# Nanobody mutations at the helix and strand surface of RraB

The site on RraB, a ribonuclease E inhibitor from Rhodobacterales, posed a mixed chemical problem. A binder had to cover nonpolar side chains and pair with the exposed backbone of a strand while accommodating acidic residues around both.

Target sequence: MDPDLEKQRNETFWVFNDIASKNPIPEMAIVDFHMIPSNSHAEWEKMSKELQGQGFTVERHDDPEGPTMEIRTRPLALSAEVIWEYEERLTLLARRYNFKPDGWGFSGVSTNEGFVGV

Starting nanobody: QVQLQESGGGLVQAGGSLRLSCAASGSVTSIWSMGWYRQAPGKEREFVATITRRGSTNYADSVKGRFTISRDNAKNTVYLQMNSLKPEDTAVYYCAVSPFSDVSFSGLAFYWGQGTQVTVSS

Predicted starting complex, target first:
């Protein structure tokens, strides 16, 4: 594991375990990953098509601070290990298309009955 | 790790205005929702307002129409514009962040600032 990826893993594990030790964490959630261009050669269409082919929801947002790619998973059982499994895979994919990671967060899985695992 | 830095509290007369600010640090929190809570003496901490990265907001009923939450994503900073202040708004105001991007989880705060005092005199 390269030094940057190892640092990213350590931060993800530390942050998730810290919040989980102090707060109620939902058992299931959609995980949101943000990717931003590393340079002017970022390959938006190619990366988006590959991710959509793997079942991710992909959106581009042209925010004032710069364009971002938002990548949402299916509902996942939340753990540091599961989040890192996806983050690592997405980070390595992103590097091939000139993107870099810009954090993760959660979205709720809701219905008329509240949270629903899918 | 995650640090929250608040400013803008103070003493103001009823009917006046204050603007609170809070910057969050840490690479993971760049897309997290941000919010404000408050705690008056002898009372439990209560939700005031929250805002997602995309600007969706939720407010406590007691502050709707008087308070406005906003954020600057580039600075990872949240603001609370407090207008038409009442003595009942006197409290320590806490900045907070949450990994949820959906306002339906309003009231879930995972990291907290140290608080800034707001005092509204009659």
């Amino acid at each position: 594991m390269d030094p940057d990826l190892e640092k990213q893993r350590n931060e993800t594990f530390w942050v998730f375990n810290d919040i989980a030790s102090k707060n109620p964490i939902p058992e299931m959630a959609i995980v949101d990953f943000h990717m931003i261009p590393s340079n002017s050669h970022a390959e938006w269409e190619k990366m988006s098509k590959e991710l959509q082919g793997q079942g991710f929801t992909v959106e581009r947002h042209d925010d004032p601070e710069g364009p971002t790619m938002e990548i949402r998973t299916r509902p996942l059982a939340l753990s540091a290990e599961v989040i890192w499994e996806y983050e690592e895979r997405l980070t390595l994919l992103a590097r091939r298309y000139n993107f870099k990671p810009d954090g993760w967060g959660f979205s709720g899985v809701s219905t008329n009955e509240g949270f629903v695992g899918v | 790790q995650v640090q929250l830095q608040e400013s803008g509290g103070g003493l103001v007369q009823a009917g006046g205005s204050l603007r609170l600010s809070c910057a969050a640090s840490g690479s993971v929190t760049s897309i997290w929702s941000m919010g404000w809570y408050r705690q008056a003496p002898g009372k439990e901490r209560e939700f005031v307002a929250t805002i997602t990265r995309r600007g969706s907001t939720n407010y406590a009923d007691s502050v709707k129409g008087r308070f406005t939450i906003s954020r600057d994503n580039a600075k990872n900073t949240v603001y609370l514009q407090m207008n038409s202040l009442k003595p009942e708004d006197t409290a320590v105001y806490y900045c907070a962040v949450s990994p949820f991007s959906d306002v339906s989880f309003s009231g879930l705060a995972f990291y907290w600032g140290q608080g800034t005092q707001v005092t509204v005199s009659s």

Both chains were numbered sequentially, without an antibody numbering scheme. All structures were predicted, and each outcome came from comparing computed interfaces rather than from measurement.

Initially, the nanobody's CDR1 (including positions 27 to 32) lay against target E11, V15 and W104. CDR2 (53 and 54) reached target H61 and E65. CDR3 (99 to 111) paired with the backbone of target F106 and extended to D18 and I19. Each variant carried two nanobody mutations made on the running best, so their separate effects remained uncertain.

## S to G at position 27, F to Y at position 100

Computed binding fell sharply relative to the starting design, and no reliable pose emerged. Glycine removed the hydroxyl that had hydrogen-bonded to target E11. Tyrosine added one to a ring that had rested on target P26 and F106, where a polar group may have fitted poorly.

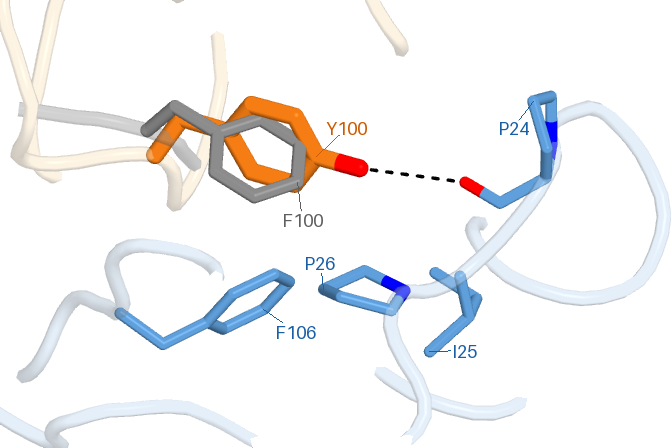
F to Y at position 100 near target P26 and F106, with the old side chain gray, the new one orange and target residues blue. Each close-up shows one of several predicted models, with close polar atoms joined by dashes; the text counts only contacts that most of the models share.

## R to N at position 53, R to K at position 54

This variant scored far below the running best. Binder R53 had formed a salt bridge with target E65, whereas neutral N53 only grazed target H34. K54 still lay against target H61 and traded a hydrogen bond there for a salt bridge with E70. That apparently did not offset the losses, which included binder W32 packing against target W104.

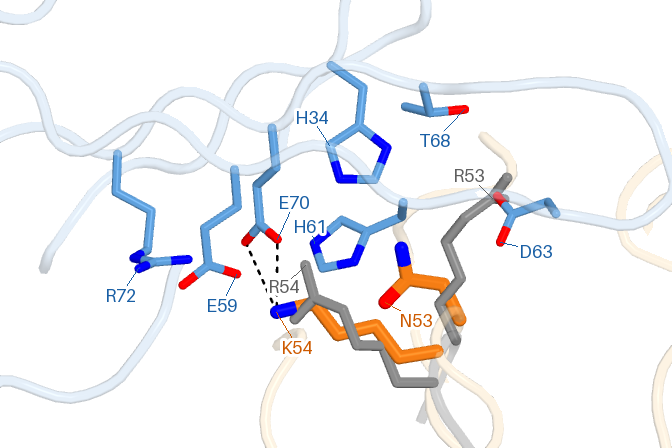
R to N at position 53 and R to K at position 54, near target H34, H61 and E70.

## I to P at position 31, F to G at position 100

The pair was predicted to weaken binding greatly and left the pose uncertain. Binder I31 had covered target H34, G103 and W104, and proline may have distorted its loop. Glycine removed the ring lying on target P26 and F106.

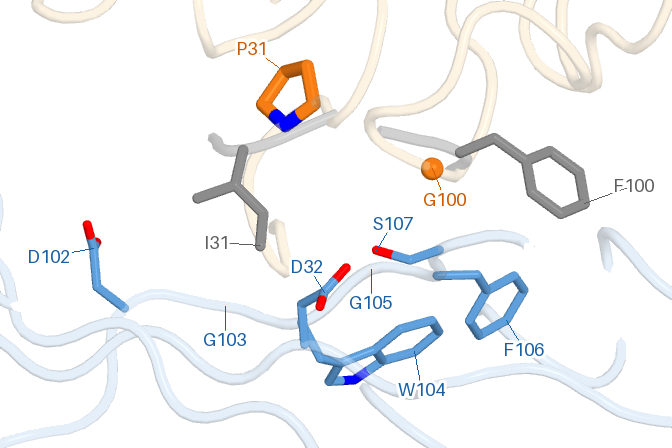
I to P at position 31 and F to G at position 100, overlaid on the earlier pose near target W104 and F106.

## R to F at position 54, P to G at position 99

Computed binding dropped steeply, with no dependable pose. Phenylalanine could not reproduce the arginine's hydrogen bond to target H61. Binder P99 had touched target F106 and paired with its backbone, and flexible glycine may have loosened that arrangement.

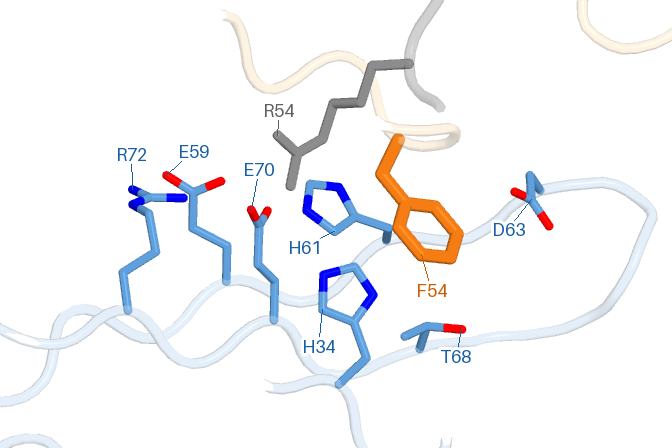
R to F at position 54, near target H34, H61 and E70.

## I to F at position 31, R to F at position 53

The variant ranked well below the running best and could not be placed reliably. A rigid ring at 31 may have crowded target G103 and W104, while F53 lacked the charge to pair with target E65.

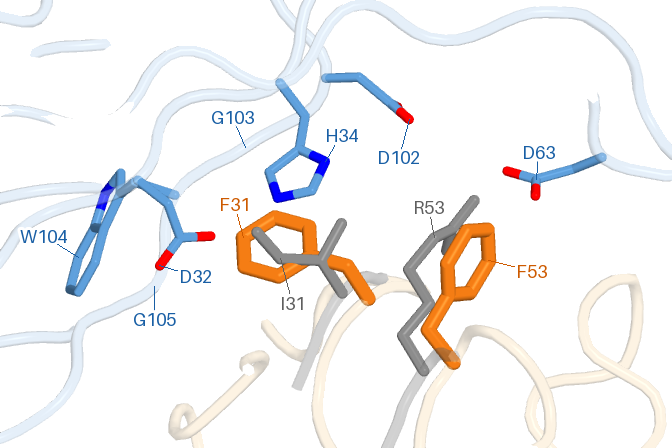
I to F at position 31 and R to F at position 53, near target H34, D63 and W104.

## V to I at position 28, S to D at position 30

A large loss of binding was predicted, and the pose was unresolved. Isoleucine only modestly enlarged the side chain touching target E11, V15 and W104. Aspartate seemed the likelier problem, since it put a negative charge where serine had hydrogen-bonded to the backbone of acidic target D102.

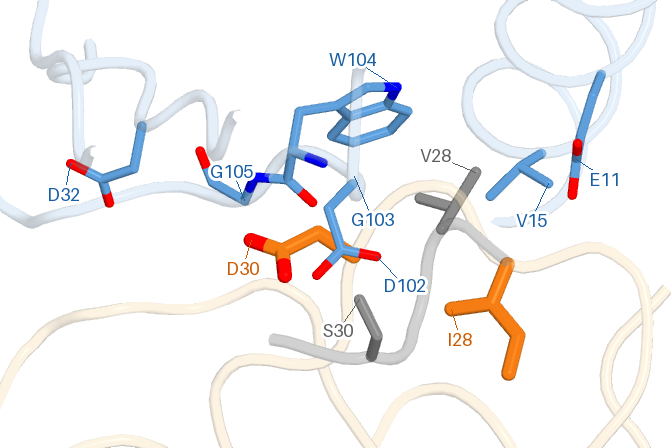
V to I at position 28 and S to D at position 30, overlaid on the earlier pose near target V15, D102 and W104.

## V to L at position 28, R to Y at position 54

Computed binding went up, and this variant became the running best. L28 kept target V15 and W104 and exchanged contact with E11 for G103. Where arginine had engaged only target H61, Y54 spread across H34, H61, D63 and T68 and hydrogen-bonded to H34. The broader packing plausibly outweighed the loss of binder R53's salt bridge and S30's hydrogen bond.

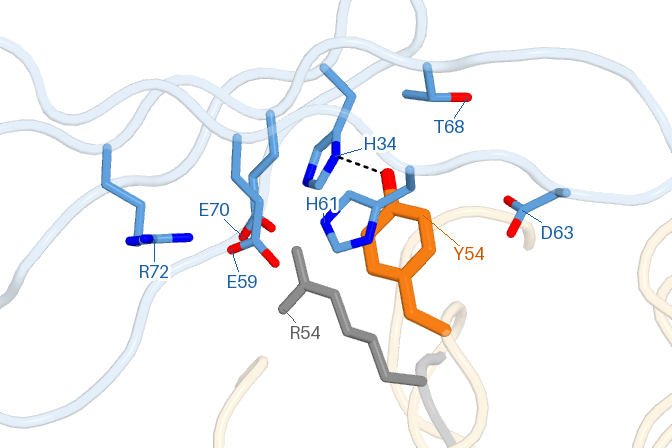
R to Y at position 54, near target H34, H61, D63 and T68.

## L to V at position 28, I to F at position 31

This variant fell far below the new running best in predicted binding. Neither position held a consistent contact, releasing target V15, H34 and D102 to W104. Valine had made contacts in the starting design, so suspicion fell mainly on the bulk of F31.

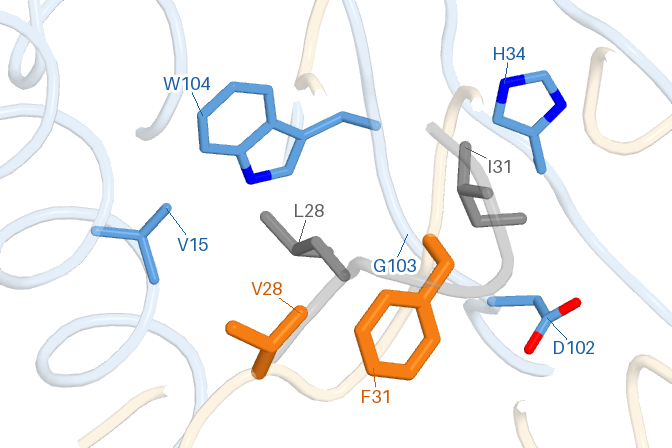
L to V at position 28 and I to F at position 31, near target V15, H34 and W104.

## F to L at position 110, Y to E at position 111

Computed binding went down greatly, and the pose shifted. L110 reached target V15 and I19, whereas F110 had only brushed N23. However, Y111 had hydrogen-bonded to target D18 and covered I19, and E111 instead placed a like charge near D18. Repulsion may have driven the shift, in which binder L28 lost its packing.

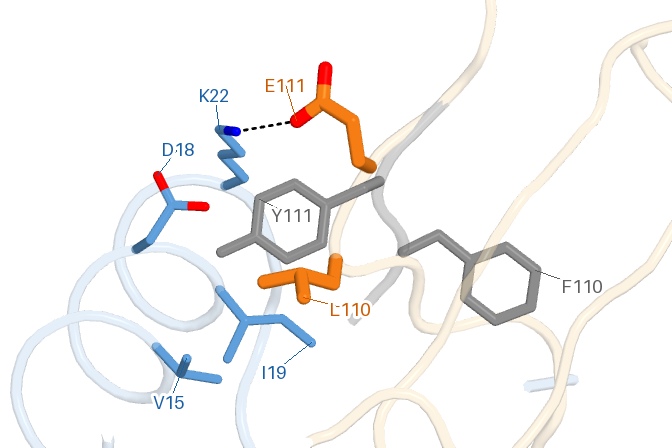
F to L at position 110 and Y to E at position 111 near target D18 and I19, with the old binder overlaid on the new pose.

## D to N at position 102, F to W at position 105

These mutations were predicted to weaken binding severely and gave no trustworthy pose. Binder D102 had scarcely met target S107, so its contacts offered little explanation. Tryptophan may have been too large where F105 had lain on target G108, F115 and G117.

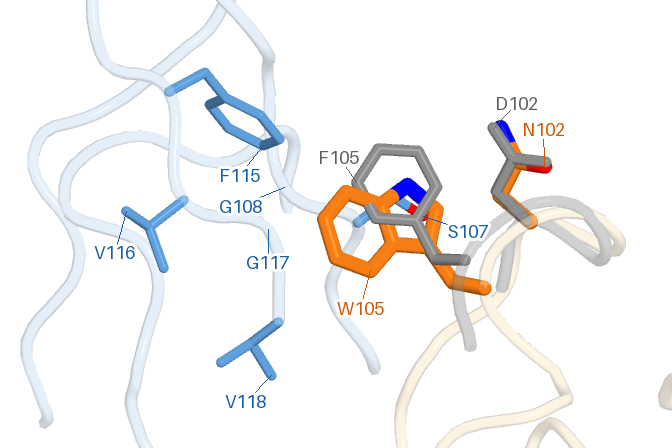
D to N at position 102 and F to W at position 105, near target S107, G108 and F115.

## I to L at position 31, Y to M at position 54

The variant scored far below the running best, without a settled pose. Leucine preserved size and nonpolar character beside target H34, D102 and G103. Methionine was the larger change, removing the ring on target H61 and the hydrogen bond to H34.

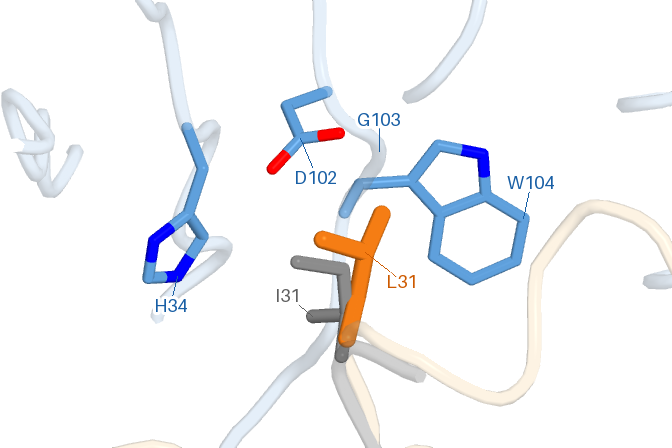
I to L at position 31, near target H34, D102, G103 and W104.

## F to Y at position 100, F to L at position 105

Predicted binding declined sharply, and the pose was indeterminate. Tyrosine again brought a hydroxyl toward target P26 and F106, while leucine replaced the flat ring against target G108, F115 and G117. Either could have disrupted CDR3 packing.

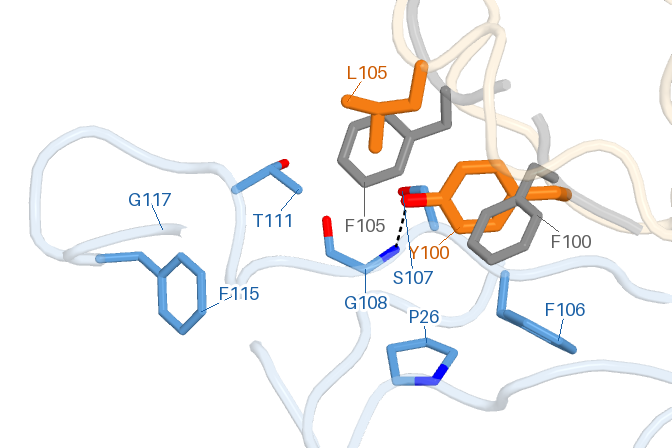
F to Y at position 100 and F to L at position 105, near target P26, F106 and F115.

## Y to R at position 54, Y to L at position 111

Computed binding was much weaker, with no credible pose. Arginine gave up tyrosine's broad contact around target H34 and H61, but had been accommodated in the starting design. This pointed tentatively to L111, which could not hydrogen-bond to target D18.

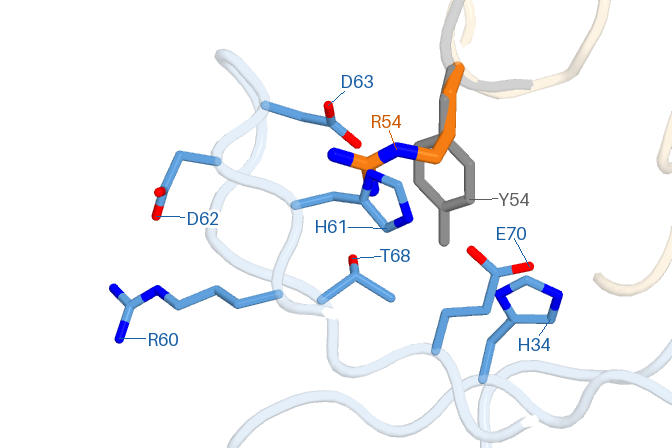
Y to R at position 54, overlaid on the earlier pose near target H34, H61 and D63.

## L to N at position 28, Y to W at position 111

This variant scored below the running best, though not drastically. N28 exchanged packing on target V15, G103 and W104 for a hydrogen bond to the W104 backbone. W111 retained target I19 but lost the bond to D18. Each mutation thus seemed to replace only part of what it removed.

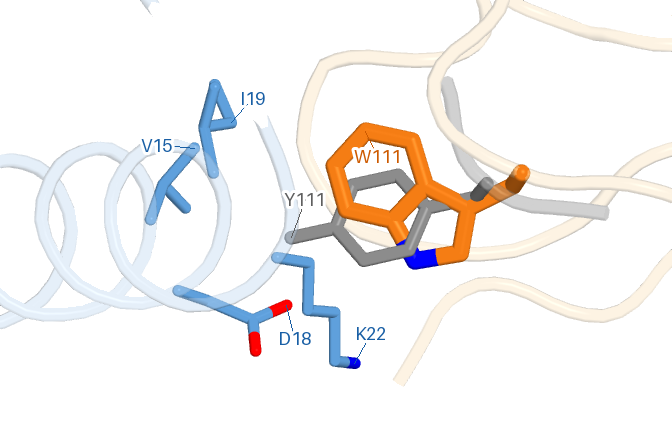
Y to W at position 111, near target V15, D18, I19 and K22.

## L to M at position 28, I to L at position 31

The pair was predicted to strengthen binding and joined Y54 in the running best. M28 kept target V15, G103 and W104 and added E11, probably through its longer, flexible chain. L31 kept target H34 and G103 and exchanged D102 for W104. CDR3 also gained hydrogen bonds to target F106, G108 and N23, although binder S101 lost one to target D32. This result suggested that M54 had been the main liability when L31 was first tried.

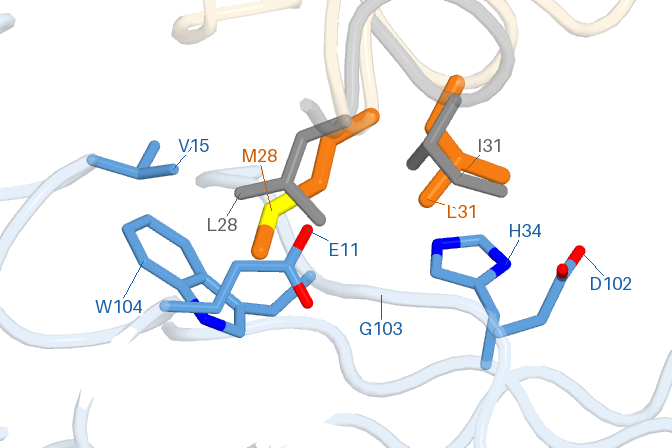
L to M at position 28 and I to L at position 31, near target E11, V15, H34 and W104.

## F to L at position 100, V to T at position 103

Computed binding went down by a wide margin. Binder F100 had by then spanned target I25, P26, F106 and V109, but L100 reached only F106. V103 had made marginal contact with target V109, and T103 held none consistently. The shrunken coverage at 100 was the more plausible cause.

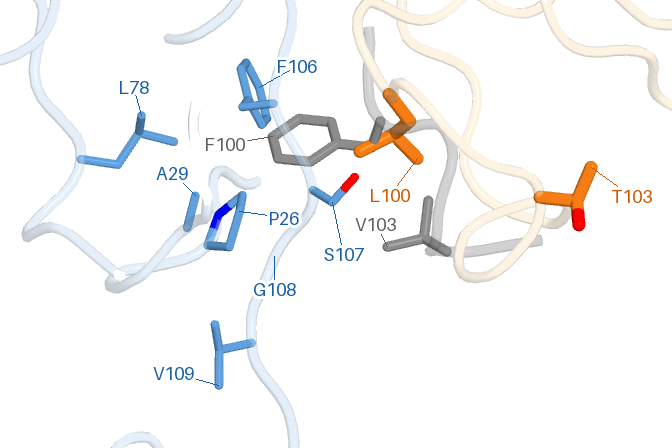
F to L at position 100 and V to T at position 103, near target P26, F106 and V109.

## L to Y at position 31, F to Y at position 100

The variant ranked far below the running best in computed binding. Y31 kept target H34, reached T68 and hydrogen-bonded to D102, but left G103 and W104. Y100 kept target P26 and F106 and added S107, but left I25 and V109. CDR3's recently gained hydrogen bonds to target F106 and G108 also disappeared. The new polar contacts apparently did not repay these losses.

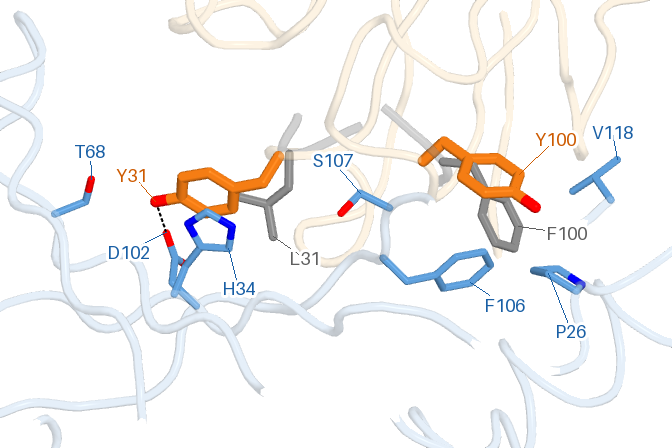
L to Y at position 31 and F to Y at position 100, near target P26, H34, D102 and F106.

## What the predictions favored

The best design carried V to M at position 28, I to L at position 31 and R to Y at position 54. Its predicted binding was far above that of the start, and its interface was modelled with confidence.

Final nanobody: QVQLQESGGGLVQAGGSLRLSCAASGSMTSLWSMGWYRQAPGKEREFVATITRYGSTNYADSVKGRFTISRDNAKNTVYLQMNSLKPEDTAVYYCAVSPFSDVSFSGLAFYWGQGTQVTVSS

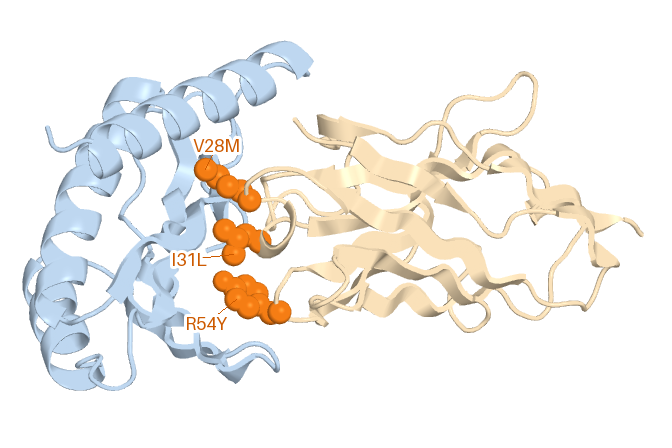
The final complex, with the target pale blue, the binder pale orange and side chains differing from the start as orange spheres.

The predictions favored aliphatic side chains at binder 28 and 31 over target V15, G103 and W104, beside W32's hydrogen bond to the W104 backbone. Tyrosine suited position 54, although only its packing on target H61 persisted in the final model. In CDR3, binder P99 and S101 paired with the backbone of target F106, while F100 and F110 covered the nonpolar surface from target I19 to P26. Y111 supplied both a ring for target I19 and a hydrogen-bond donor for D18.

With the caution that mutations came in pairs, the predictions argued against aromatic rings at binder 31, any tested replacement of F100 or Y111, and negative charges near target D18 or D102.